The target is the hydrogenase maturation factor HypA from Chloroflexota.

Target sequence: MDGGTLKLMHEHALTQTLLELALKNAEGKRIVAVNLLLGEFSDERPEAIQFHWENISKGTQAEGAQLLFRPAQAEMKCLDCEAVFHPKDEEAECPNCKGYRVKLLSGDDVRLESIDVE

Starting binder: NPELRARRLMKSKDFDRVRVKFIKSAVTGAYRILLFAREKKDPDGEFLVGAFKFKNKKAAEAAYKRVIAIIRAN

A model of the two together, with the target as the first chain:
């Protein structure tokens, strides 16, 4: 099985999750724009998300909404000293305390930032 | 070097799982190998222990395969 089929299935599931969140936050209002954060560690393609969105949003308050993708740097947090930092290109150690207990807070996915409603 | 990092992690008594992910950034187009390690004492989460960047897909794929082999050998 090629990786293209598995990626399309993942992107569809992600898009469905984003649509559900957008509709929940709209509380019944019509959505005119959806602002999405595209993380630098994400391999989700904006054009694939757009395609799935157009298909699954038909008949909902999100139909016809404009999807706006904003790039975001990855953010990491040290659990030992609470430092928040952007990753370097190699080992992911805390720049403050040199500890290894570093969590990726954001930047590996596509996230709902906000919606614009009528 | 992701291979060296993986070898050290597999030898560490602090971790019971090392996971590797290969990506091409949708933002930058860069190829990355992400290394995650799970602490034995905290099995509910993983730490990001490496985010190695490659300019060349073939180099990244070769390194990825070598990291996988290291993980499977231990």
């Amino acid at each position: 099985m090629d990786g293209g089929t598995l990626k399309l299935m993942h992107e569809h599931a992600l898009t469905q999750t984003l649509l559900e969140l957008a509709l929940k936050n709209a509380e019944g209002k019509r959505i005119v724009a959806v602002n999405l954060l595209l993380g630098e560690f994400s391999d989700e393609r904006p054009e694939a998300i757009q395609f799935h969105w157009e298909n699954i949003s038909k008949g909902t308050q999100a139909e016809g909404a404009q999807l706006l993708f904003r790039p975001a740097q990855a953010e990491m947090k040290c659990l030992d000293c609470e430092a928040v930092f952007h990753p370097k290109d190699e080992e992911a150690e805390c720049p403050n305390c040199k500890g290894y207990r570093v969590k990726l807070l954001s930047g590996d996915d596509v996230r709902l930032e906000s919606i614009d409603v009528e | 070097n992701p291979e060296l990092r993986a070898r050290r992690l597999m030898k560490s008594k602090d971790f019971d799982r090392v996971r590797v992910k290969f990506i091409k950034s949708a933002v930058t187009g860069a190829y990355r190998i992400l290394l995650f390690a799970r602490e034995k004492k905290d099995p509910d989460g993983e730490f990001l222990v490496g985010a190695f960047k490659f300019k060349n897909k073939k180099a990244a794929e070769a390194a990825y395969k070598r990291v996988i082999a290291i993980i499977r050998a231990n």

All structures and binding outcomes here are predicted from modeled complexes, not measured.

Does A26F+E39Q+L48Y+A51P make the starting binder stronger, weaker or no different?

Prediction: Much weaker, with no reliable pose. In the starting design, our current lead, A51 in the third strand makes a backbone hydrogen bond with target E90. Proline lacks an amide hydrogen and may disrupt that pairing, though any of these replacements could contribute.

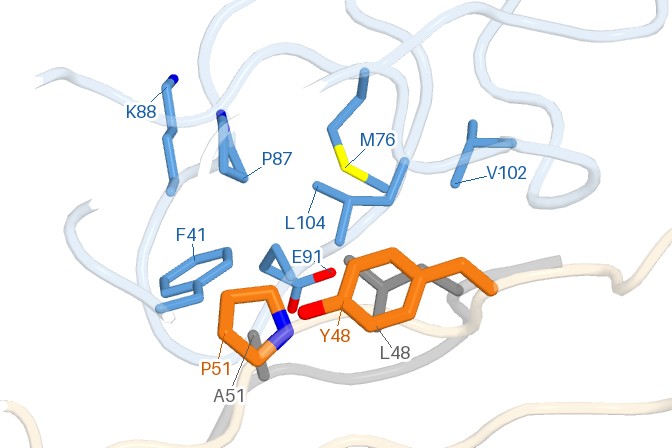
L48Y+A51P near target F41, M76 and V102, with old side chains gray, new ones orange and target residues blue. Each close-up shows one of several predicted models, with close polar atoms joined by dashes; only those that persist from model to model count as bonds in the text.

Is binding lost with I23Y+A26Q?

Prediction: Yes, it declines. Y23, in the first strand, gains a hydrogen bond to the target's F41 backbone. However, loop residue 26 gives up its backbone bond with target S42 and moves from target L38 and D43 to R45 and P46. Glutamine may be too long for alanine's niche.

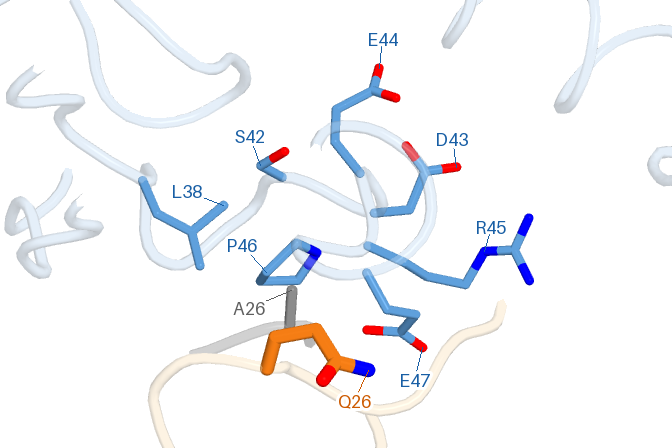
A26Q with target L38, S42, R45 and P46.

Does D14I+E39I+F47Y+V49A help or hurt?

Prediction: Neither, so the current lead stays. Loop residue 39 loses its hydrogen bond to target Y100 and salt bridge to R101, but its isoleucine rests against both. I14 also meets target Y100, so nonpolar contact may offset the loss. A49 keeps its backbone bond with target A92.

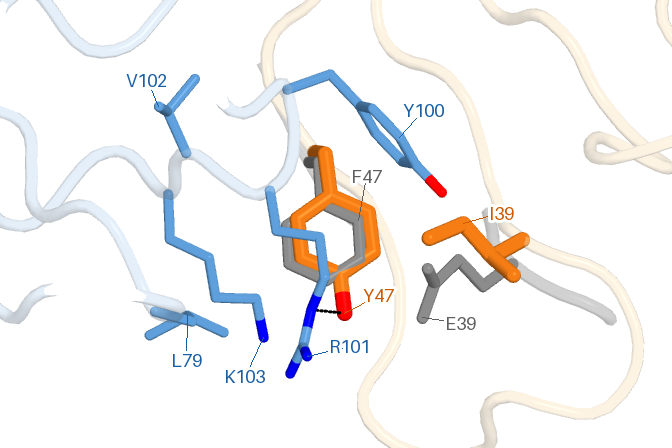
F47Y+E39I with target Y100, R101 and K103.

Does R32I+G45W+V49F+K53N bind more tightly than the current lead?

Prediction: No, far less tightly, and no convincing complex forms. The binder's strand residues R32 and K53 both formed salt bridges with target D89, and this step removes their charges. The bulky newcomers at 45 and 49 could equally be responsible.

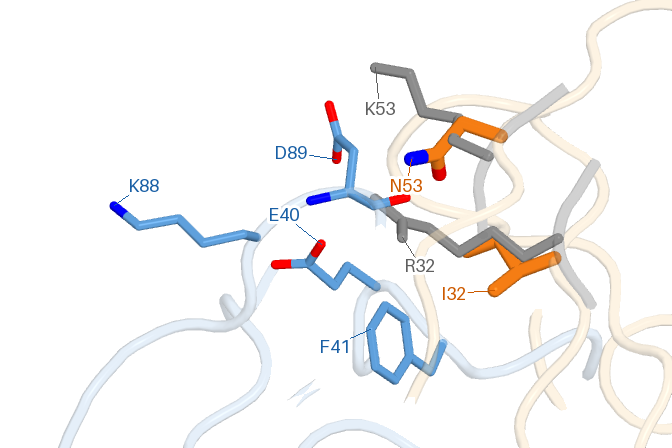
K53N+R32I, overlaid on the earlier pose, with target F41 and D89.

Is there any benefit from I23A+A26P+R32Y+F47E?

Prediction: None. It is a large liability, leaving the pose uncertain. Alanine shortens a side chain that covered target F41, proline constrains the loop beside target S42, and glutamate puts charge where a ring lay against target L79 and V102. Their effects cannot be separated.

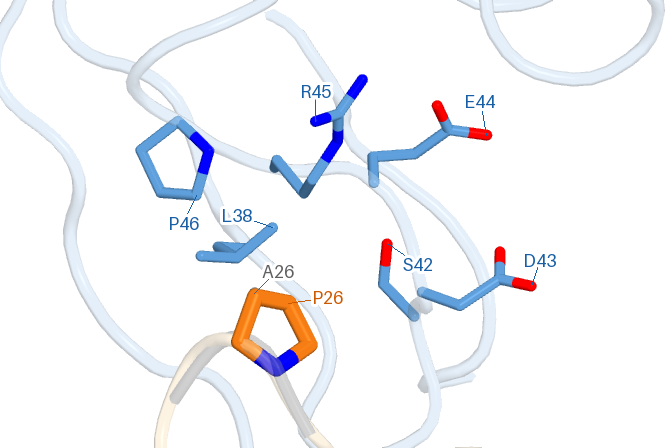
A26P with target L38, S42 and D43.

Does E46D+F47E affect binding?

Prediction: It seems to: binding weakens. F47, in the third strand, lay across target L79, R101, V102 and K103, whereas E47 reaches only K103, and the binder shifts. Since E46 hardly met the target, losing the hydrophobic ring is the likelier cause, despite the positive charges nearby.

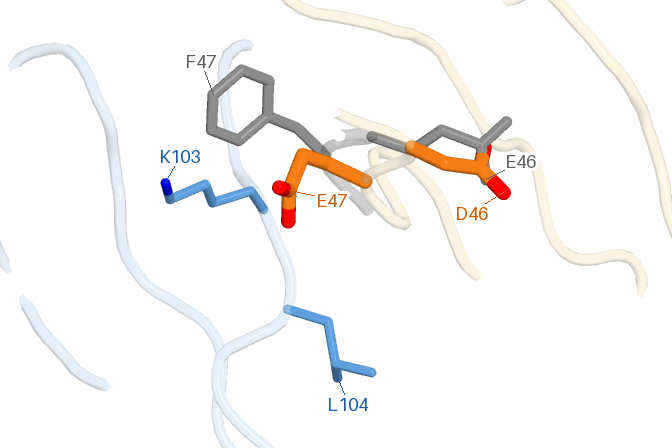
F47E+E46D with target K103 and L104, the old binder overlaid on the new pose.

Is I23M+E39Q stronger, weaker or unchanged?

Prediction: Weaker. M23 keeps target F41 and D43 and adds S42, but Q39 has no lasting contact where glutamate held target Y100 and R101. Glutamine may offer neither glutamate's charge nor the nonpolar surface that isoleucine supplied here.

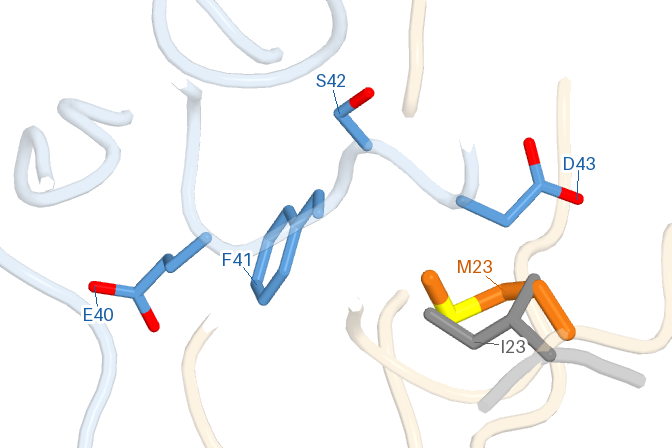
I23M with target F41, S42 and D43.

Does L34K+L48Q cost binding?

Prediction: Yes, it declines, and the binder docks differently. In the second strand, residue 34 leaves target F41 for a salt bridge with D43. In the third, residue 48 abandons target M76, A92 and V102 for hydrogen bonds with E90 and L104. These polar links apparently cannot replace the leucines' hydrophobic packing.

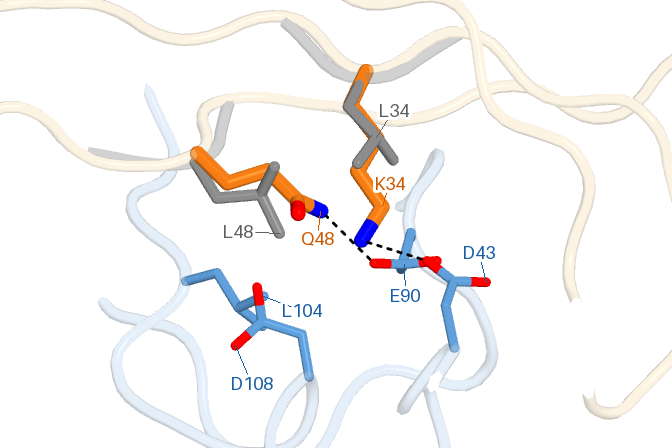
L48Q+L34K with target D43, E90 and L104, the old binder overlaid on the new pose.

Will I23A+F47E+A51I+F54M hurt or help?

Prediction: It hurts badly, and no dependable pose emerges. I23A and F47E again strip away nonpolar surface that faced target F41 and V102. That could be enough, so the step says little about isoleucine at 51 or methionine at 54.

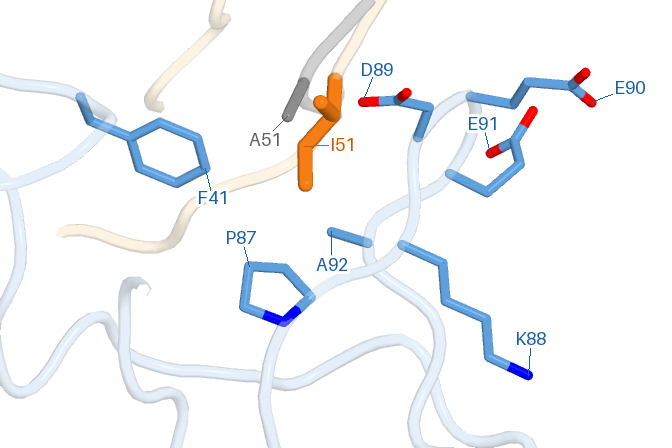
A51I with target F41, E90 and E91.

Does D16E+R32Y+F47L+R72E tighten binding?

Prediction: Yes, and this becomes the current lead. Y32 stays against target F41 without arginine's salt bridge to D89. L47 remains hydrophobic, touching target Y100, R101 and V102, while binder D42 gains a salt bridge to R101. The binder's backbone bonds at 49 and 53 lapse, and neither E16 nor E72 holds a contact. No single replacement can take the credit.

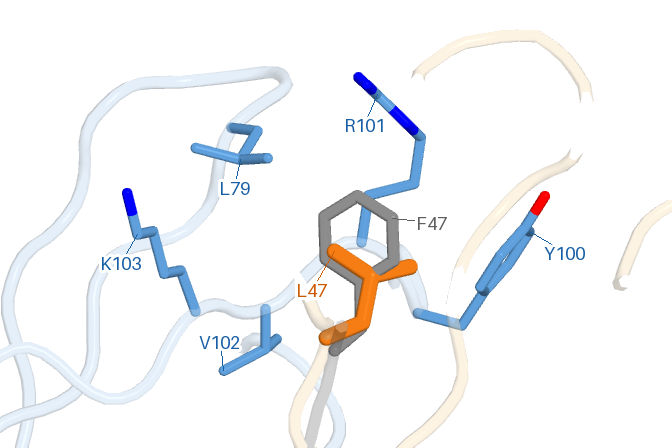
F47L with target Y100, R101 and V102.

Is anything gained from I23A+Y32H+D44N+L47E?

Prediction: No, the loss is large and the binder finds no trustworthy placement. Alanine at 23 and glutamate at 47 recur, and histidine offers target F41 a smaller, more polar ring. Diminished hydrophobic contact is a plausible explanation.

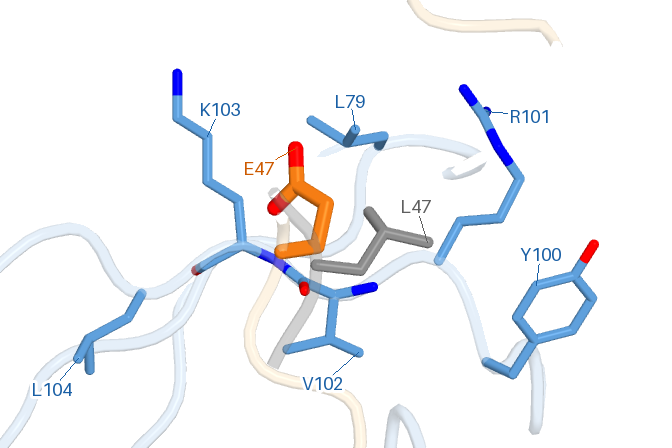
L47E, overlaid on the earlier pose, with target Y100, R101 and V102.

Does R8K+A26G+L48F+V49P make a difference?

Prediction: It seems to: binding weakens sharply, with no credible pose. Binder L48 makes a backbone bond with target V102, and a proline next door could distort that strand. Glycine may also loosen the loop that lay against target L38.

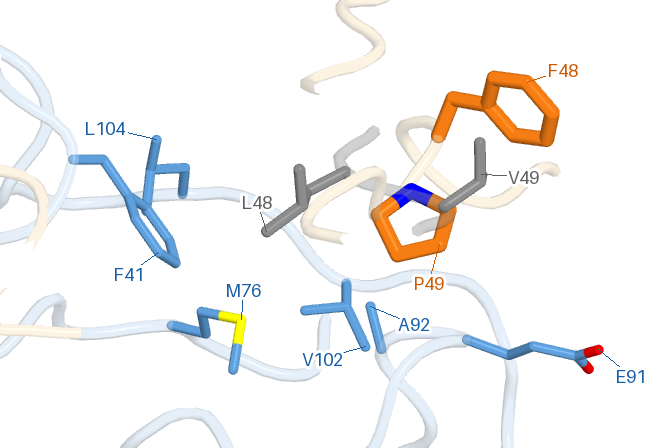
L48F+V49P, overlaid on the earlier pose, with target M76, A92 and V102.

Which describes K24V+F36K: stronger, weaker or the same?

Prediction: Much weaker. Residue 24 only grazes the target either way. Second-strand residue 36 trades packing on target L104 for a salt bridge with D108, while the binder's hydrogen bonds to target Y100 and E90 disappear. Lysine may disturb its surroundings, but the contacts do not fully explain so large a drop.

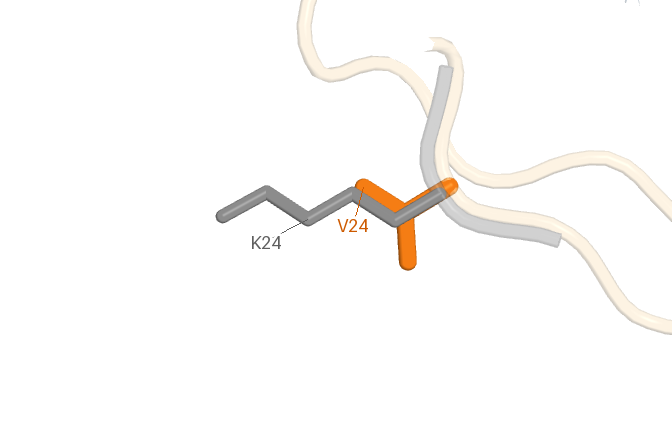
K24V, with no target residue close enough to draw.

Is binding lost with I23V+A51L?

Prediction: No, it is gained, and this variant is now the current lead. V23 keeps target F41 and D43. L51 loses alanine's backbone bond with target E90 but lies against F41, E90 and E91. Binder K21 gains a hydrogen bond to the target's F41 backbone, and A26 switches its backbone bond from target S42 to E40. Together the replacements probably improve the fit around F41.

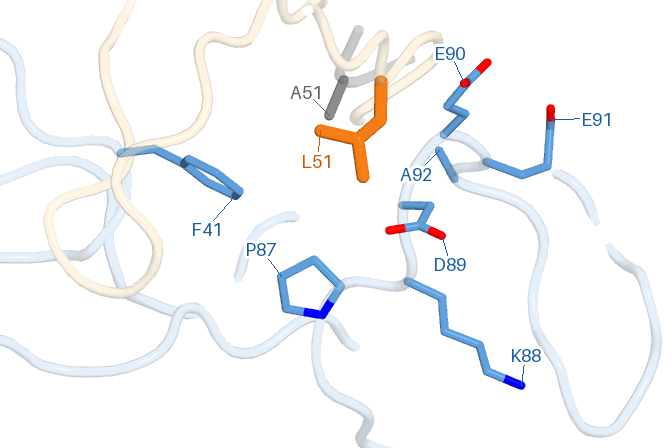
A51L with target F41, E90 and E91.

Does R5K+L34W help or hurt?

Prediction: It hurts greatly. K5, in the first helix, gains a salt bridge with target E91, and W34 reaches target L104 as well as F41. Binder K21, S25 and A26 lose their recently gained hydrogen bonds, though the latter two regain older ones. Tryptophan may crowd the site, so extra contact need not mean a better fit.

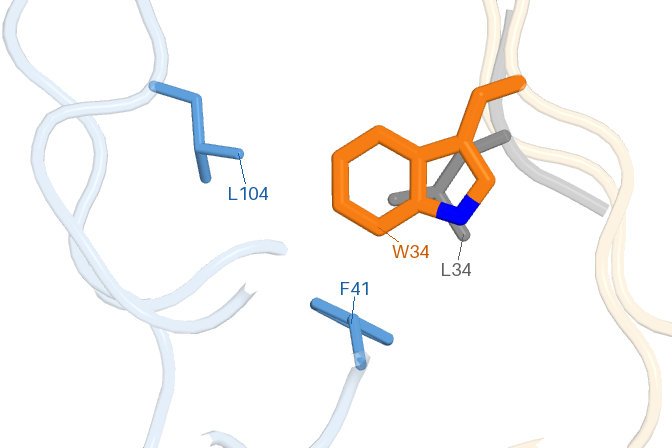
L34W with target F41 and L104.

Does R17G+T28S bind more tightly than the current lead?

Prediction: No, about as tightly, and it is not kept. Both positions are in loops: R17 had no persistent contact and T28 only brushed target E40, so there is probably little to lose.

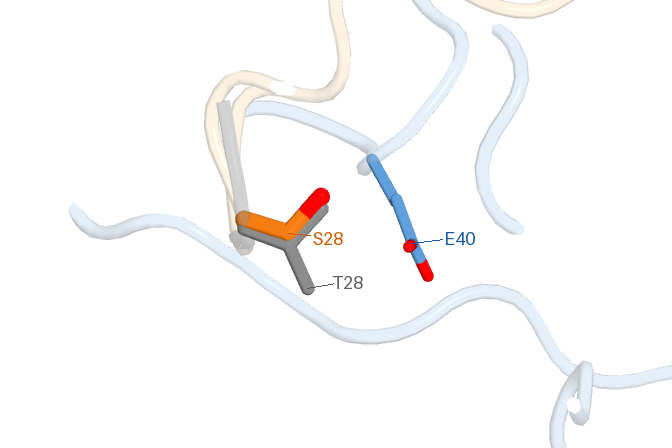
T28S with target E40.

Does V23N+L48F bring any benefit?

Prediction: No benefit, no harm, and the current lead stays. N23 swaps packing on target F41 for a hydrogen bond to its backbone. F48 retains target M76, A92 and the V102 backbone bond, adding K103 and L104. Phenylalanine can therefore fit here, suggesting that its earlier poor showing depended on the accompanying replacements.

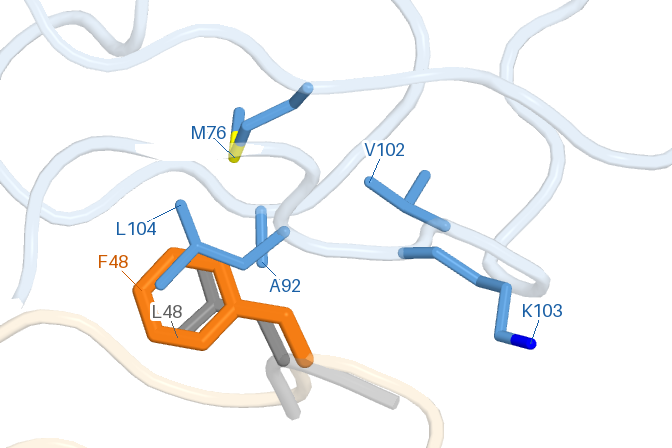
L48F with target M76, A92, V102 and L104.

Does K21R+F36N+D42F+K53R affect binding?

Prediction: It doesn't appear to. First-strand R21 gains a salt bridge with target D43, while F42 and R53 exchange salt bridges for packing on target R101 and D89, respectively. N36 lets go of target L104, suggesting that this contact is dispensable, although gains and losses may cancel.

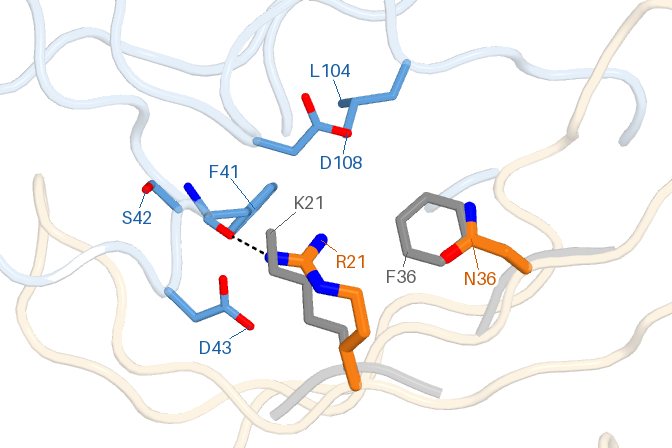
K21R+F36N with target F41, D43 and L104.

The best design carries D16E+R32Y+F47L+R72E and I23V+A51L. It is predicted to bind far better than the start, with a confidently modeled interface.

Final binder: NPELRARRLMKSKDFERVRVKFVKSAVTGAYYILLFAREKKDPDGELLVGLFKFKNKKAAEAAYKRVIAIIEAN

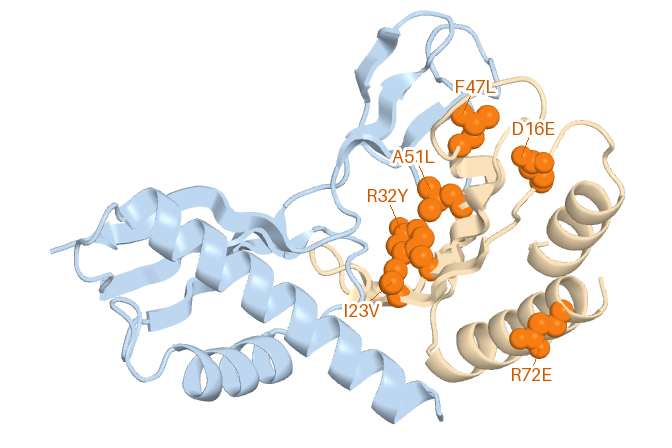
The final complex, with the target pale blue, the binder pale orange and side chains changed from the start as orange spheres.

The predictions favor a snug, largely hydrophobic cradle for target F41, built from binder V23, Y32, L34 and L51, with K21 bonding to the target backbone. Beside it, they favor a small alanine at 26 against target L38 and E40. On the third strand, position 47 suits leucine or an aromatic ring, and 48 suits leucine or phenylalanine facing target M76 and A92, with its backbone paired to V102. Binder E39 and D42 complement target R101, and K53 complements D89, though nonpolar contact can apparently stand in for some of these salt bridges.

The predictions disfavor glutamate at 47, alanine at 23, glutamine at 39, lysine or tryptophan at 34, lysine at 36, and proline in the contacting loop or third strand. Each was tried only alongside other replacements, so these cautions are inferences. Overall, the modeled complexes favor well-fitted nonpolar packing over new charge pairs gained at its expense.